Sequence variants of a minibinder against a winged helix DNA-binding domain-containing protein

Target, a winged helix DNA-binding domain-containing protein: MTEKQNSATEPADAHTEDEAIPHLGDSLARLEPELNNPTRLAIVSSLKNRDKAEFKLLRDSLGVSDSVLSRHITALEKAGMVEVKKGYVGKRPRTWVSISKDGNNRLDAHIQALRELAGA

Starting minibinder, 66 residues: DREDTRIMLRMLALYFLAARRGSPAADRELKALAKRYRGRPVVPAVGILFRLVLGDDRYADDFRPV

The predicted pose of the binder on its target:
Amino acid sequence: MTEKQNSATEPADAHTEDEAIPHLGDSLARLEPELNNPTRLAIVSSLKNRDKAEFKLLRDSLGVSDSVLSRHITALEKAGMVEVKKGYVGKRPRTWVSISKDGNNRLDAHIQALRELAGA
Amino acid sequence: DREDTRIMLRMLALYFLAARRGSPAADRELKALAKRYRGRPVVPAVGILFRLVLGDDRYADDFRPV
Repeated sequence: MTEKQNSATEPADAHTEDEAIPHLGDSLARLEPELNNPTRLAIVSSLKNRDKAEFKLLRDSLGVSDSVLSRHITALEKAGMVEVKKGYVGKRPRTWVSISKDGNNRLDAHIQALRELAGA
Repeated sequence: DREDTRIMLRMLALYFLAARRGSPAADRELKALAKRYRGRPVVPAVGILFRLVLGDDRYADDFRPV
């Protein structure tokens, strides 16, 4: 019994991309909305393999203003992806940012979902 | 910014294609996009992702902030 799979359409060859499309909806659902913003993705990425980063280091690395960076960090903190600690060096206030455990796991899942969407 | 998000997704698609396939054309196009969009926050942001998450320093000069 031959499988008459088609209505004259070609068999869906095991083109990896075409046959992998069942993953597309699942991959899209795993994207983190906050990390679709490139600046927020970069902030969290900068923190992934370090204990913390000072605010001014992040600002200078990303080439953004204080107000822009502060807004993104606040959004990430509210989403539970980063933690903010304030302190002093001498009498000068310093702000430190670190990735939370939850933020680290969500970043990994987000990157994996992007790889799947790109067919890697 | 929706446009920066779109640019980022295009850069990441080209990156995964270039890394997976070893395509010199995809490599050149990725560098050309970094140059075309120089000055936009998306460029240093993607550069940080390449270097610090994906462990790839090939594009560090192309994606640095201005």

The site is mostly helical and comprises target residues from Leu35 to Asn49, Ser61 and Leu62, and the stretch from Leu107 to Gly119. In helix 1 of the starting binder, Thr5 hydrogen-bonds to the backbone of target Asn36, Met8 rests on target Asn36 and Pro38, and Phe16 lies against target Arg115 and Ala118. In binder helix 3, Val42 and Ala45 meet target Pro38, while Ile48 contacts target Ala42, Ser46, Ser61 and Leu62. Further along, Leu49 sits against target Leu41 and Ile111, Leu52 touches target Ser46 and makes a backbone hydrogen bond to target Asn49, and Val53 meets target Ser45.

All structures and outcomes described here are computed, and none has been measured in an assay. Each trial is compared with the parent, the best design up to that point, and its mutations are carried forward only where stated. Residues belong to the binder unless identified as the target's.

Trial 1, A45M/L52Y, is predicted to reduce affinity. In helix 3, Met45 reaches beyond target Pro38 to target Thr39 and Ala42, while Tyr52 stays on target Ser46 but loses the backbone hydrogen bond to target Asn49. That loss may outweigh the added packing, although the two mutations are not separated.

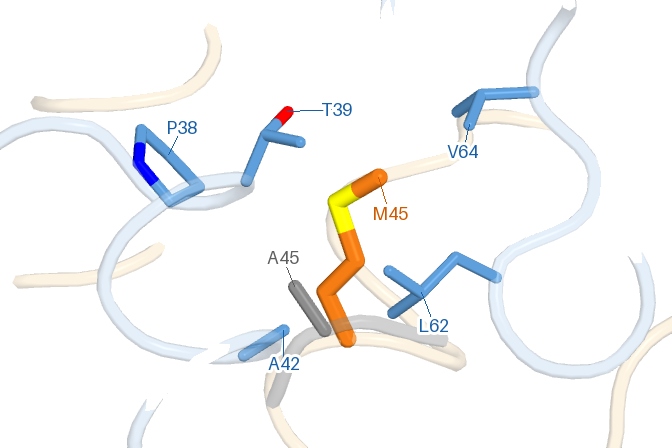
A45M beside target Pro38, Thr39 and Ala42, with the old side chain in gray, the new one in orange and target residues in blue. These views use one predicted model apiece and draw its polar contacts as dashes; the text goes by what most predictions agree on, which may be fewer bonds.

In trial 2, R20D, predicted affinity increases greatly. Arg20 in helix 1 has no steady partner on the target, whereas Asp20 forms a salt bridge with target Arg115. Replacing a positive charge with a negative one beside this arginine probably explains the gain. Phe16 also gains contact with target Leu114, Thr5 settles against target Asn36, and Arg21 hydrogen-bonds to the backbone of target Gly119, while Ile48 leaves target Ser46 and Leu62. This variant becomes the parent.

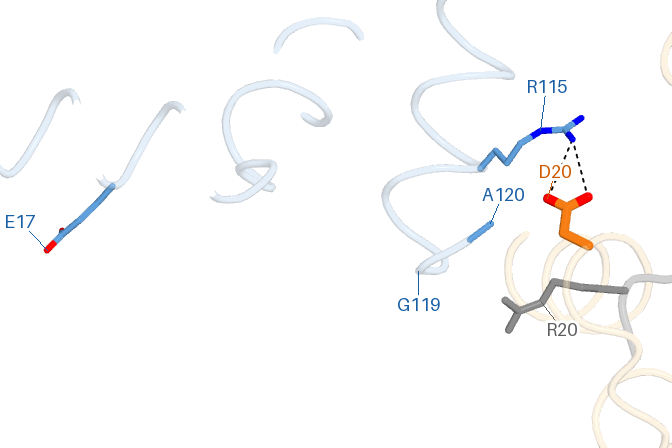
R20D with target Arg115, Gly119 and Ala120.

Trial 3, R21N/V53Q, is strongly disfavored by the calculation. The shorter Asn21 gives up the hydrogen bond to target Gly119. Gln53 keeps the valine's contact with target Lys48 but exchanges target Ser45 for target Leu107 and Ile111. A polar amide is plausibly costly against these hydrocarbon side chains, though either mutation could be responsible.

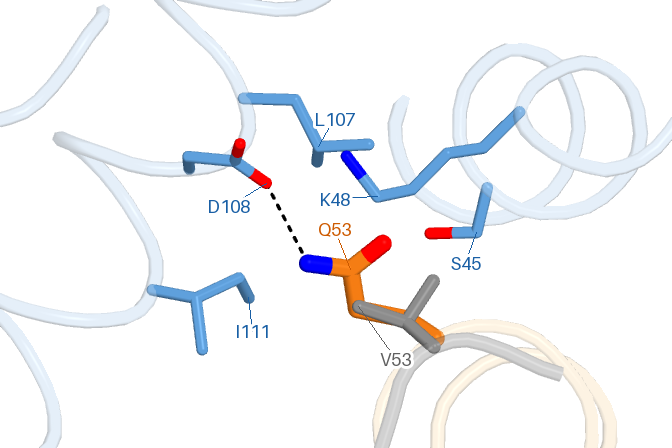
V53Q among target Ser45, Lys48, Leu107 and Ile111.

Trial 4, D4E/D20R, is expected to reduce affinity sharply. Glu4 in helix 1 lies against target Pro38, which Asp4 only grazes, and Arg20 replaces the salt bridge with a positive charge close to target Arg115. Because this reverses the mutation isolated in trial 2, the charge at position 20 is the likely cause.

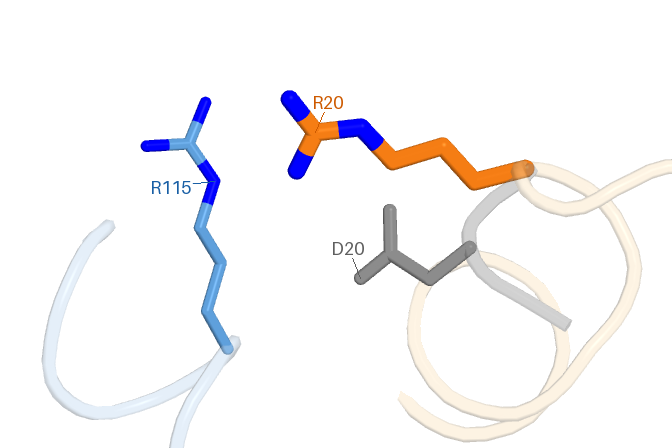
D20R near target Arg115, with the parent binder superimposed on the variant's pose.

Trial 5, L9K/F16L, is computed to be highly unfavorable. In the parent, Leu9 in helix 1 brushes target Asn36 and Leu114, and Phe16 covers target Leu114, Arg115 and Ala118. The variant cannot be placed reliably on the target, so its contacts are unknown. Removing the ring and adding a charge near a hydrophobic surface could both contribute.

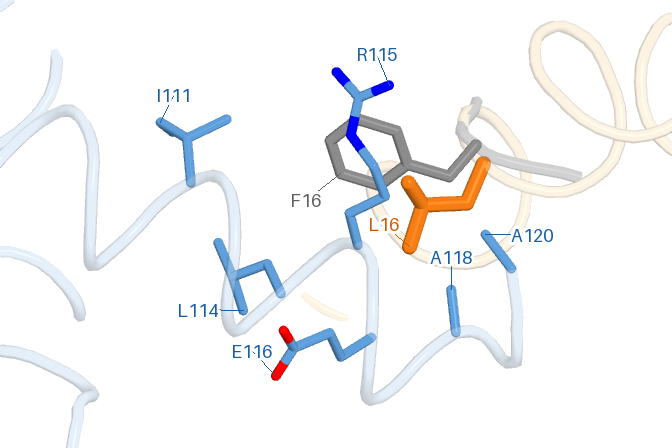
F16L near target Leu114, Arg115 and Ala118, with the variant superimposed on the parent's pose.

With L9I/R21H in trial 6, predicted affinity decreases. Ile9 loses the leucine's marginal contacts, and His21 only skims target Gly119, without the hydrogen bond made by arginine. Histidine may lack the reach for that bond, but its effect cannot be distinguished from that of Ile9.

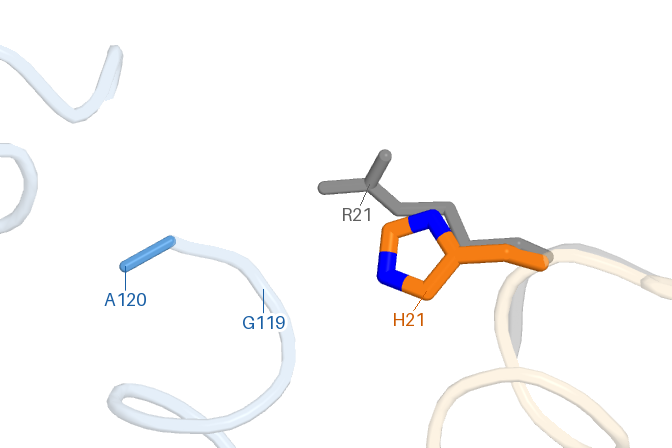
R21H beside target Gly119 and Ala120.

Trial 7, F16E, is predicted to destabilize the complex severely, and no dependable binding arrangement emerges. Glutamate might seem a suitable neighbor for target Arg115, but the parent's ring also covers target Leu114 and Ala118. The result suggests that position 16 needs nonpolar surface, and that the benefit of an acid at position 20 does not extend one helical turn back.

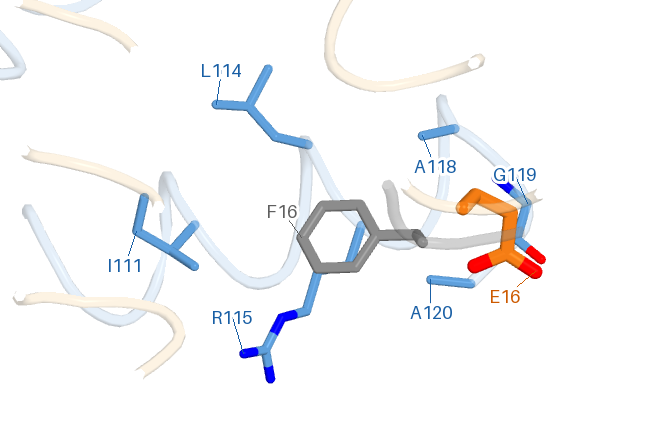
F16E with target Ile111, Leu114, Arg115 and Ala118.

In trial 8, R21Y/L54W, predicted affinity decreases greatly. The mutations remove the arginine that bonds to target Gly119 and enlarge Leu54, a helix 3 residue at the fringe of target Ile111 and Arg115. The aromatic rings may be hard to accommodate, but the modelled complex is too uncertain to show a cause.

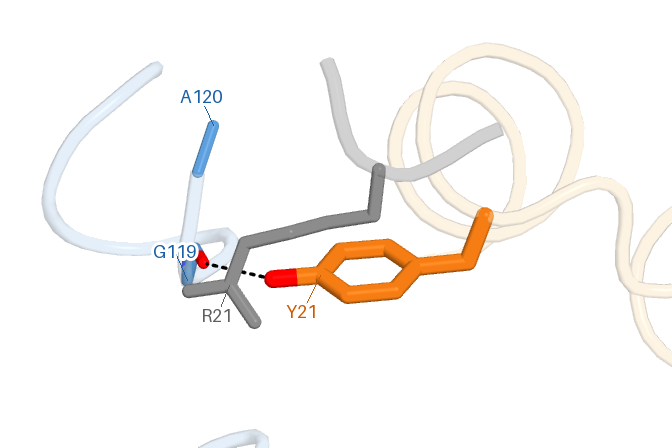
R21Y next to target Gly119 and Ala120.

Trial 9, L17R/V53A, leaves predicted affinity essentially unchanged, and the parent is retained. Position 17 in helix 1 makes only glancing contact with target Ala118 as either leucine or arginine. Ala53 keeps target Ser45 and loses target Lys48, while Ile48 and Leu52 gain target Ser46 and Leu54 gains target Ile111. Closer packing by these neighbors may compensate for the smaller side chain.

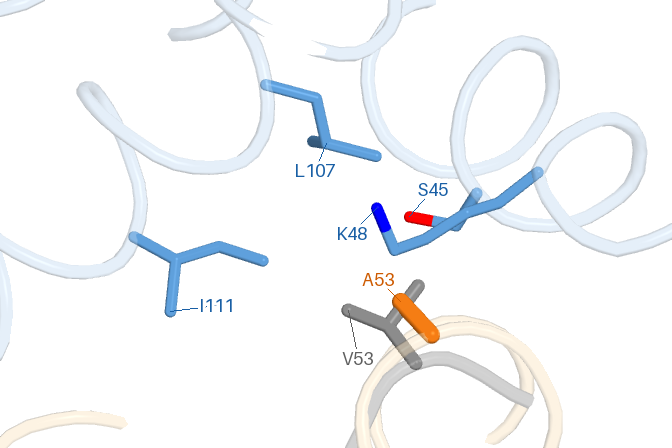
V53A with target Ser45, Lys48, Leu107 and Ile111.

Trial 10, M8H, is disfavored by the calculation. The parent's Met8 contacts target Asn36, Pro38 and Leu41. His8 no longer reaches the leucine, and Ile48 loses its contact with target Ala42. A flexible, nonpolar chain appears to fit this surface better than a polar ring.

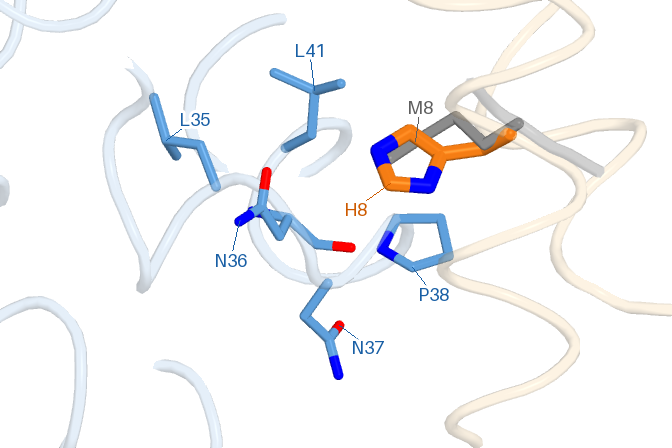
M8H beside target Asn36, Pro38 and Leu41.

For trial 11, A45T, a large reduction in affinity is expected. Thr45 retains target Pro38 and adds target Ala42, but Ile48 loses its hold on that same alanine. The contacts alone do not account for so large an effect. Threonine branches close to the backbone, which suits helices poorly and may disturb the seating of helix 3.

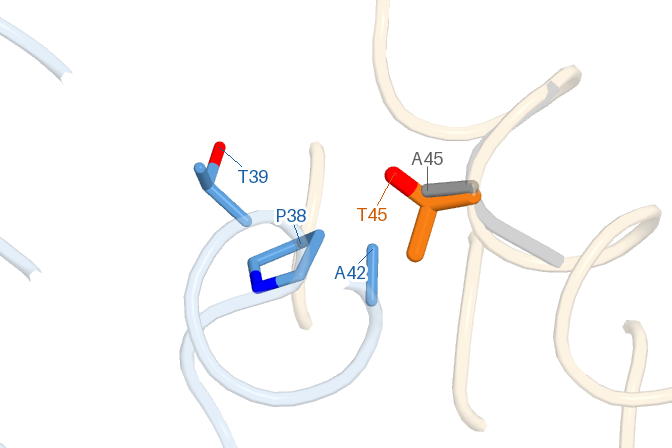
A45T with target Pro38, Thr39 and Ala42.

Trial 12, I48F, is computed to be strongly unfavorable. Ile48 rests on target Ala42 in the parent, whereas the variant has no well-defined position on the target. A rigid aromatic ring may be too bulky where the binder and target helices approach each other.

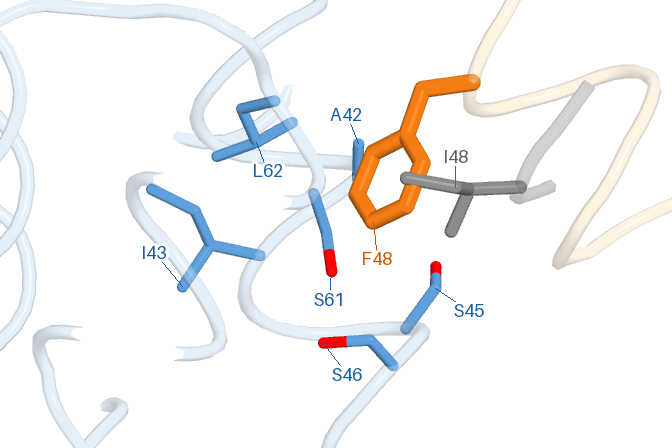
I48F among target Ala42, Ser46, Ser61 and Leu62.

In trial 13, R21L/L49Q, predicted affinity decreases steeply, and the variant's contacts cannot be assigned with confidence. Leucine cannot make the side-chain hydrogen bond that Arg21 offers to target Gly119, and glutamine brings a polar group to the place where Leu49 meets target Ile111. Either mismatch could contribute.

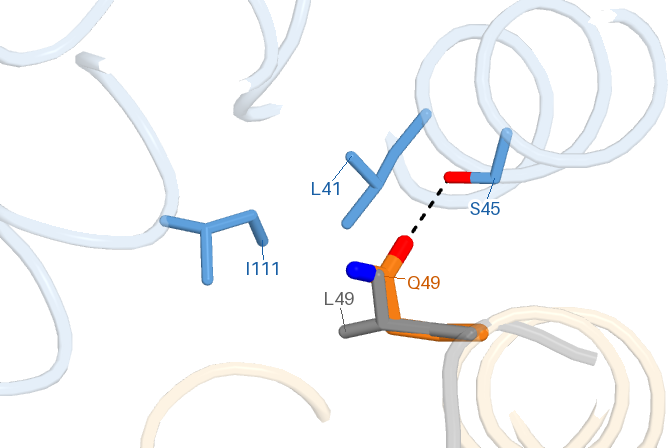
L49Q near target Leu41, Ser45 and Ile111.

Trial 14, F16L alone, is expected to reduce affinity greatly. Leu16 still touches target Arg115 and Ala118 but loses target Leu114, which Leu12 now contacts. The packing of Thr5 on target Asn36 and the bond from Arg21 to target Gly119 also disappear. Hydrophobicity therefore seems insufficient without the breadth of the ring, and this mutation could by itself explain trial 5.

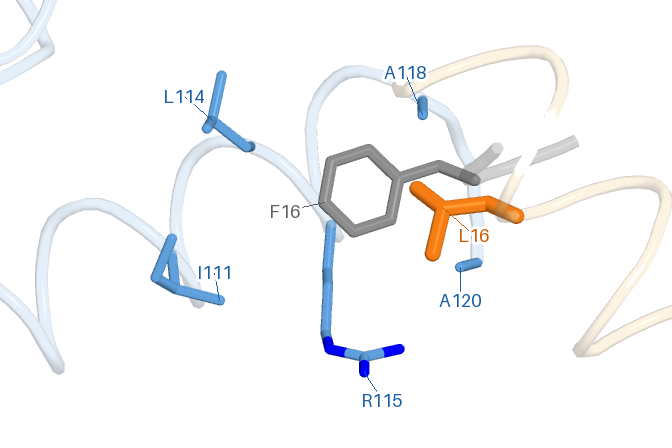
F16L with target Ile111, Leu114, Arg115 and Ala118.

Trial 15, F16G/I48Y, is heavily disfavored by the calculation and yields no trustworthy model of the complex. Glycine removes the side chain covering target Leu114, Arg115 and Ala118, while tyrosine replaces the isoleucine on target Ala42 with a large ring. The outcome is consistent with the single mutations at both positions.

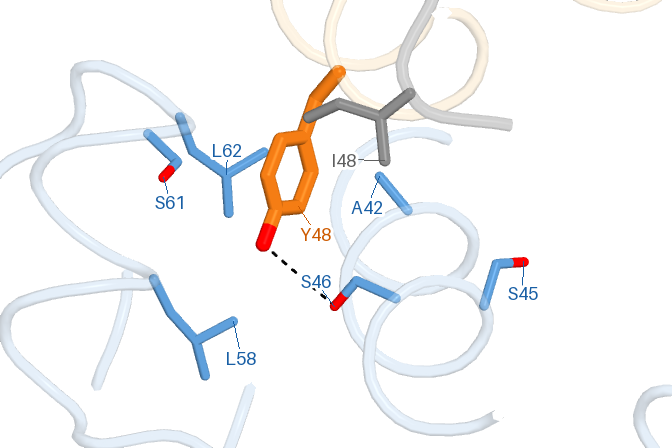
I48Y among target Ala42, Ser45, Ser46 and Leu62.

Trial 16, L52S/L54F, is predicted to destabilize the complex greatly. Ser52 touches target Ser45 and lacks the parent's backbone hydrogen bond to target Asn49. Phe54 engages target Ile111, which Leu49 relinquishes. Ile48 gains target Ser46, Ser61 and Leu62, but Phe16 loses target Leu114 and Val53 loses target Lys48. Together the mutations appear to shift the binder at the expense of useful hydrophobic packing.

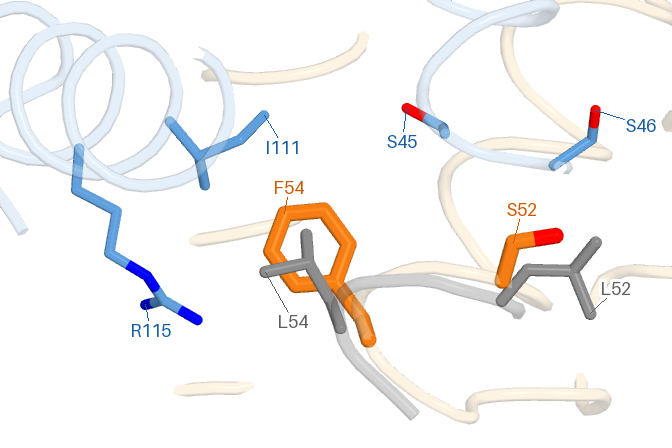
L52S/L54F with target Ser45, Ser46, Ile111 and Arg115.

Trial 17, T5Q/L52W, is computed to be unfavorable. Gln5 remains against target Asn36 but no longer hydrogen-bonds to its backbone. Trp52 preserves the bond to target Asn49 without adding packing of its own, although Ile48 gains target Ser45 and Ser46. The lost threonine bond is a plausible cause, but a cost from tryptophan is not excluded.

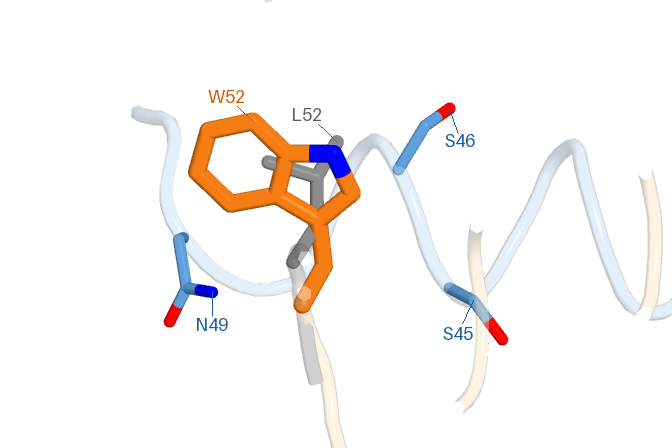
L52W beside target Ser45, Ser46 and Asn49.

Trial 18, A45Q/V53A, is expected to enhance affinity. Where Ala45 touches only target Pro38, Gln45 also lies against target Thr39 and Ala42 and hydrogen-bonds to the threonine. As in trial 9, Ala53 keeps target Ser45 and loses target Lys48, Ile48 and Leu52 gain target Ser46, and Leu54 gains target Ile111. Thr5 loses its packing on target Asn36 but keeps its hydrogen bond.

The neutral outcome of trial 9 points toward Gln45 as the source of the gain, though neither mutation is tested alone. Glutamine avoids the branching of threonine near the backbone and has an amide that methionine lacks, which may explain the differing outcomes at this position. Both mutations are carried forward.

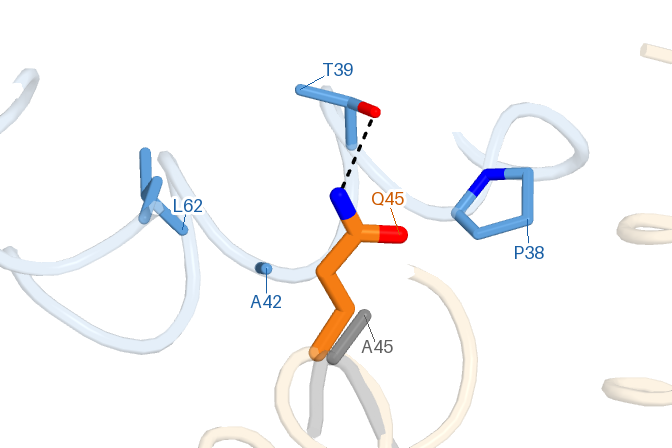
A45Q with target Pro38, Thr39, Ala42 and Leu62.

The best design overall is R20D/A45Q/V53A, which has a confidently modelled interface and a predicted affinity far above that of the start: DREDTRIMLRMLALYFLAADRGSPAADRELKALAKRYRGRPVVPQVGILFRLALGDDRYADDFRPV

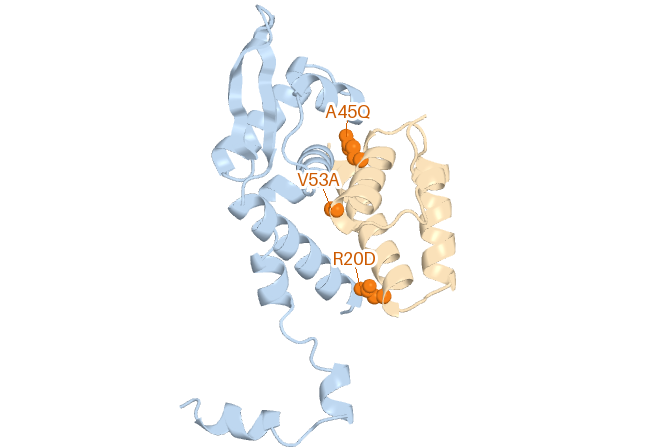
The final complex, with the target in pale blue, the binder in pale orange and the side chains of R20D/A45Q/V53A as orange spheres.

Against this target, the predictions favor closely fitted nonpolar packing supported by well-placed polar partners. In helix 1, the clearest preferences are phenylalanine at position 16 over target Leu114, Arg115 and Ala118, aspartate at 20 opposite target Arg115, and methionine at 8 against target Asn36 and Pro38. They also favor keeping Thr5 and Arg21, which can hydrogen-bond to the target backbone, although this rests on paired mutations and the Arg21 bond is not a steady feature of the final interface.

In helix 3, the predictions favor isoleucine at position 48 against target Ala42 and, on the evidence of paired mutations, glutamine at 45 reaching target Thr39, leucines at 49 and 54 on target Ile111, leucine at 52 with its backbone bond to target Asn49, and a small nonpolar residue at 53. They disfavor a positive charge at 20, a smaller or acidic residue at 16, histidine at 8, threonine at 45 and an aromatic ring at 48. With less certainty, they also disfavor glutamine at 49 or 53 and aromatic side chains at 52 or 54.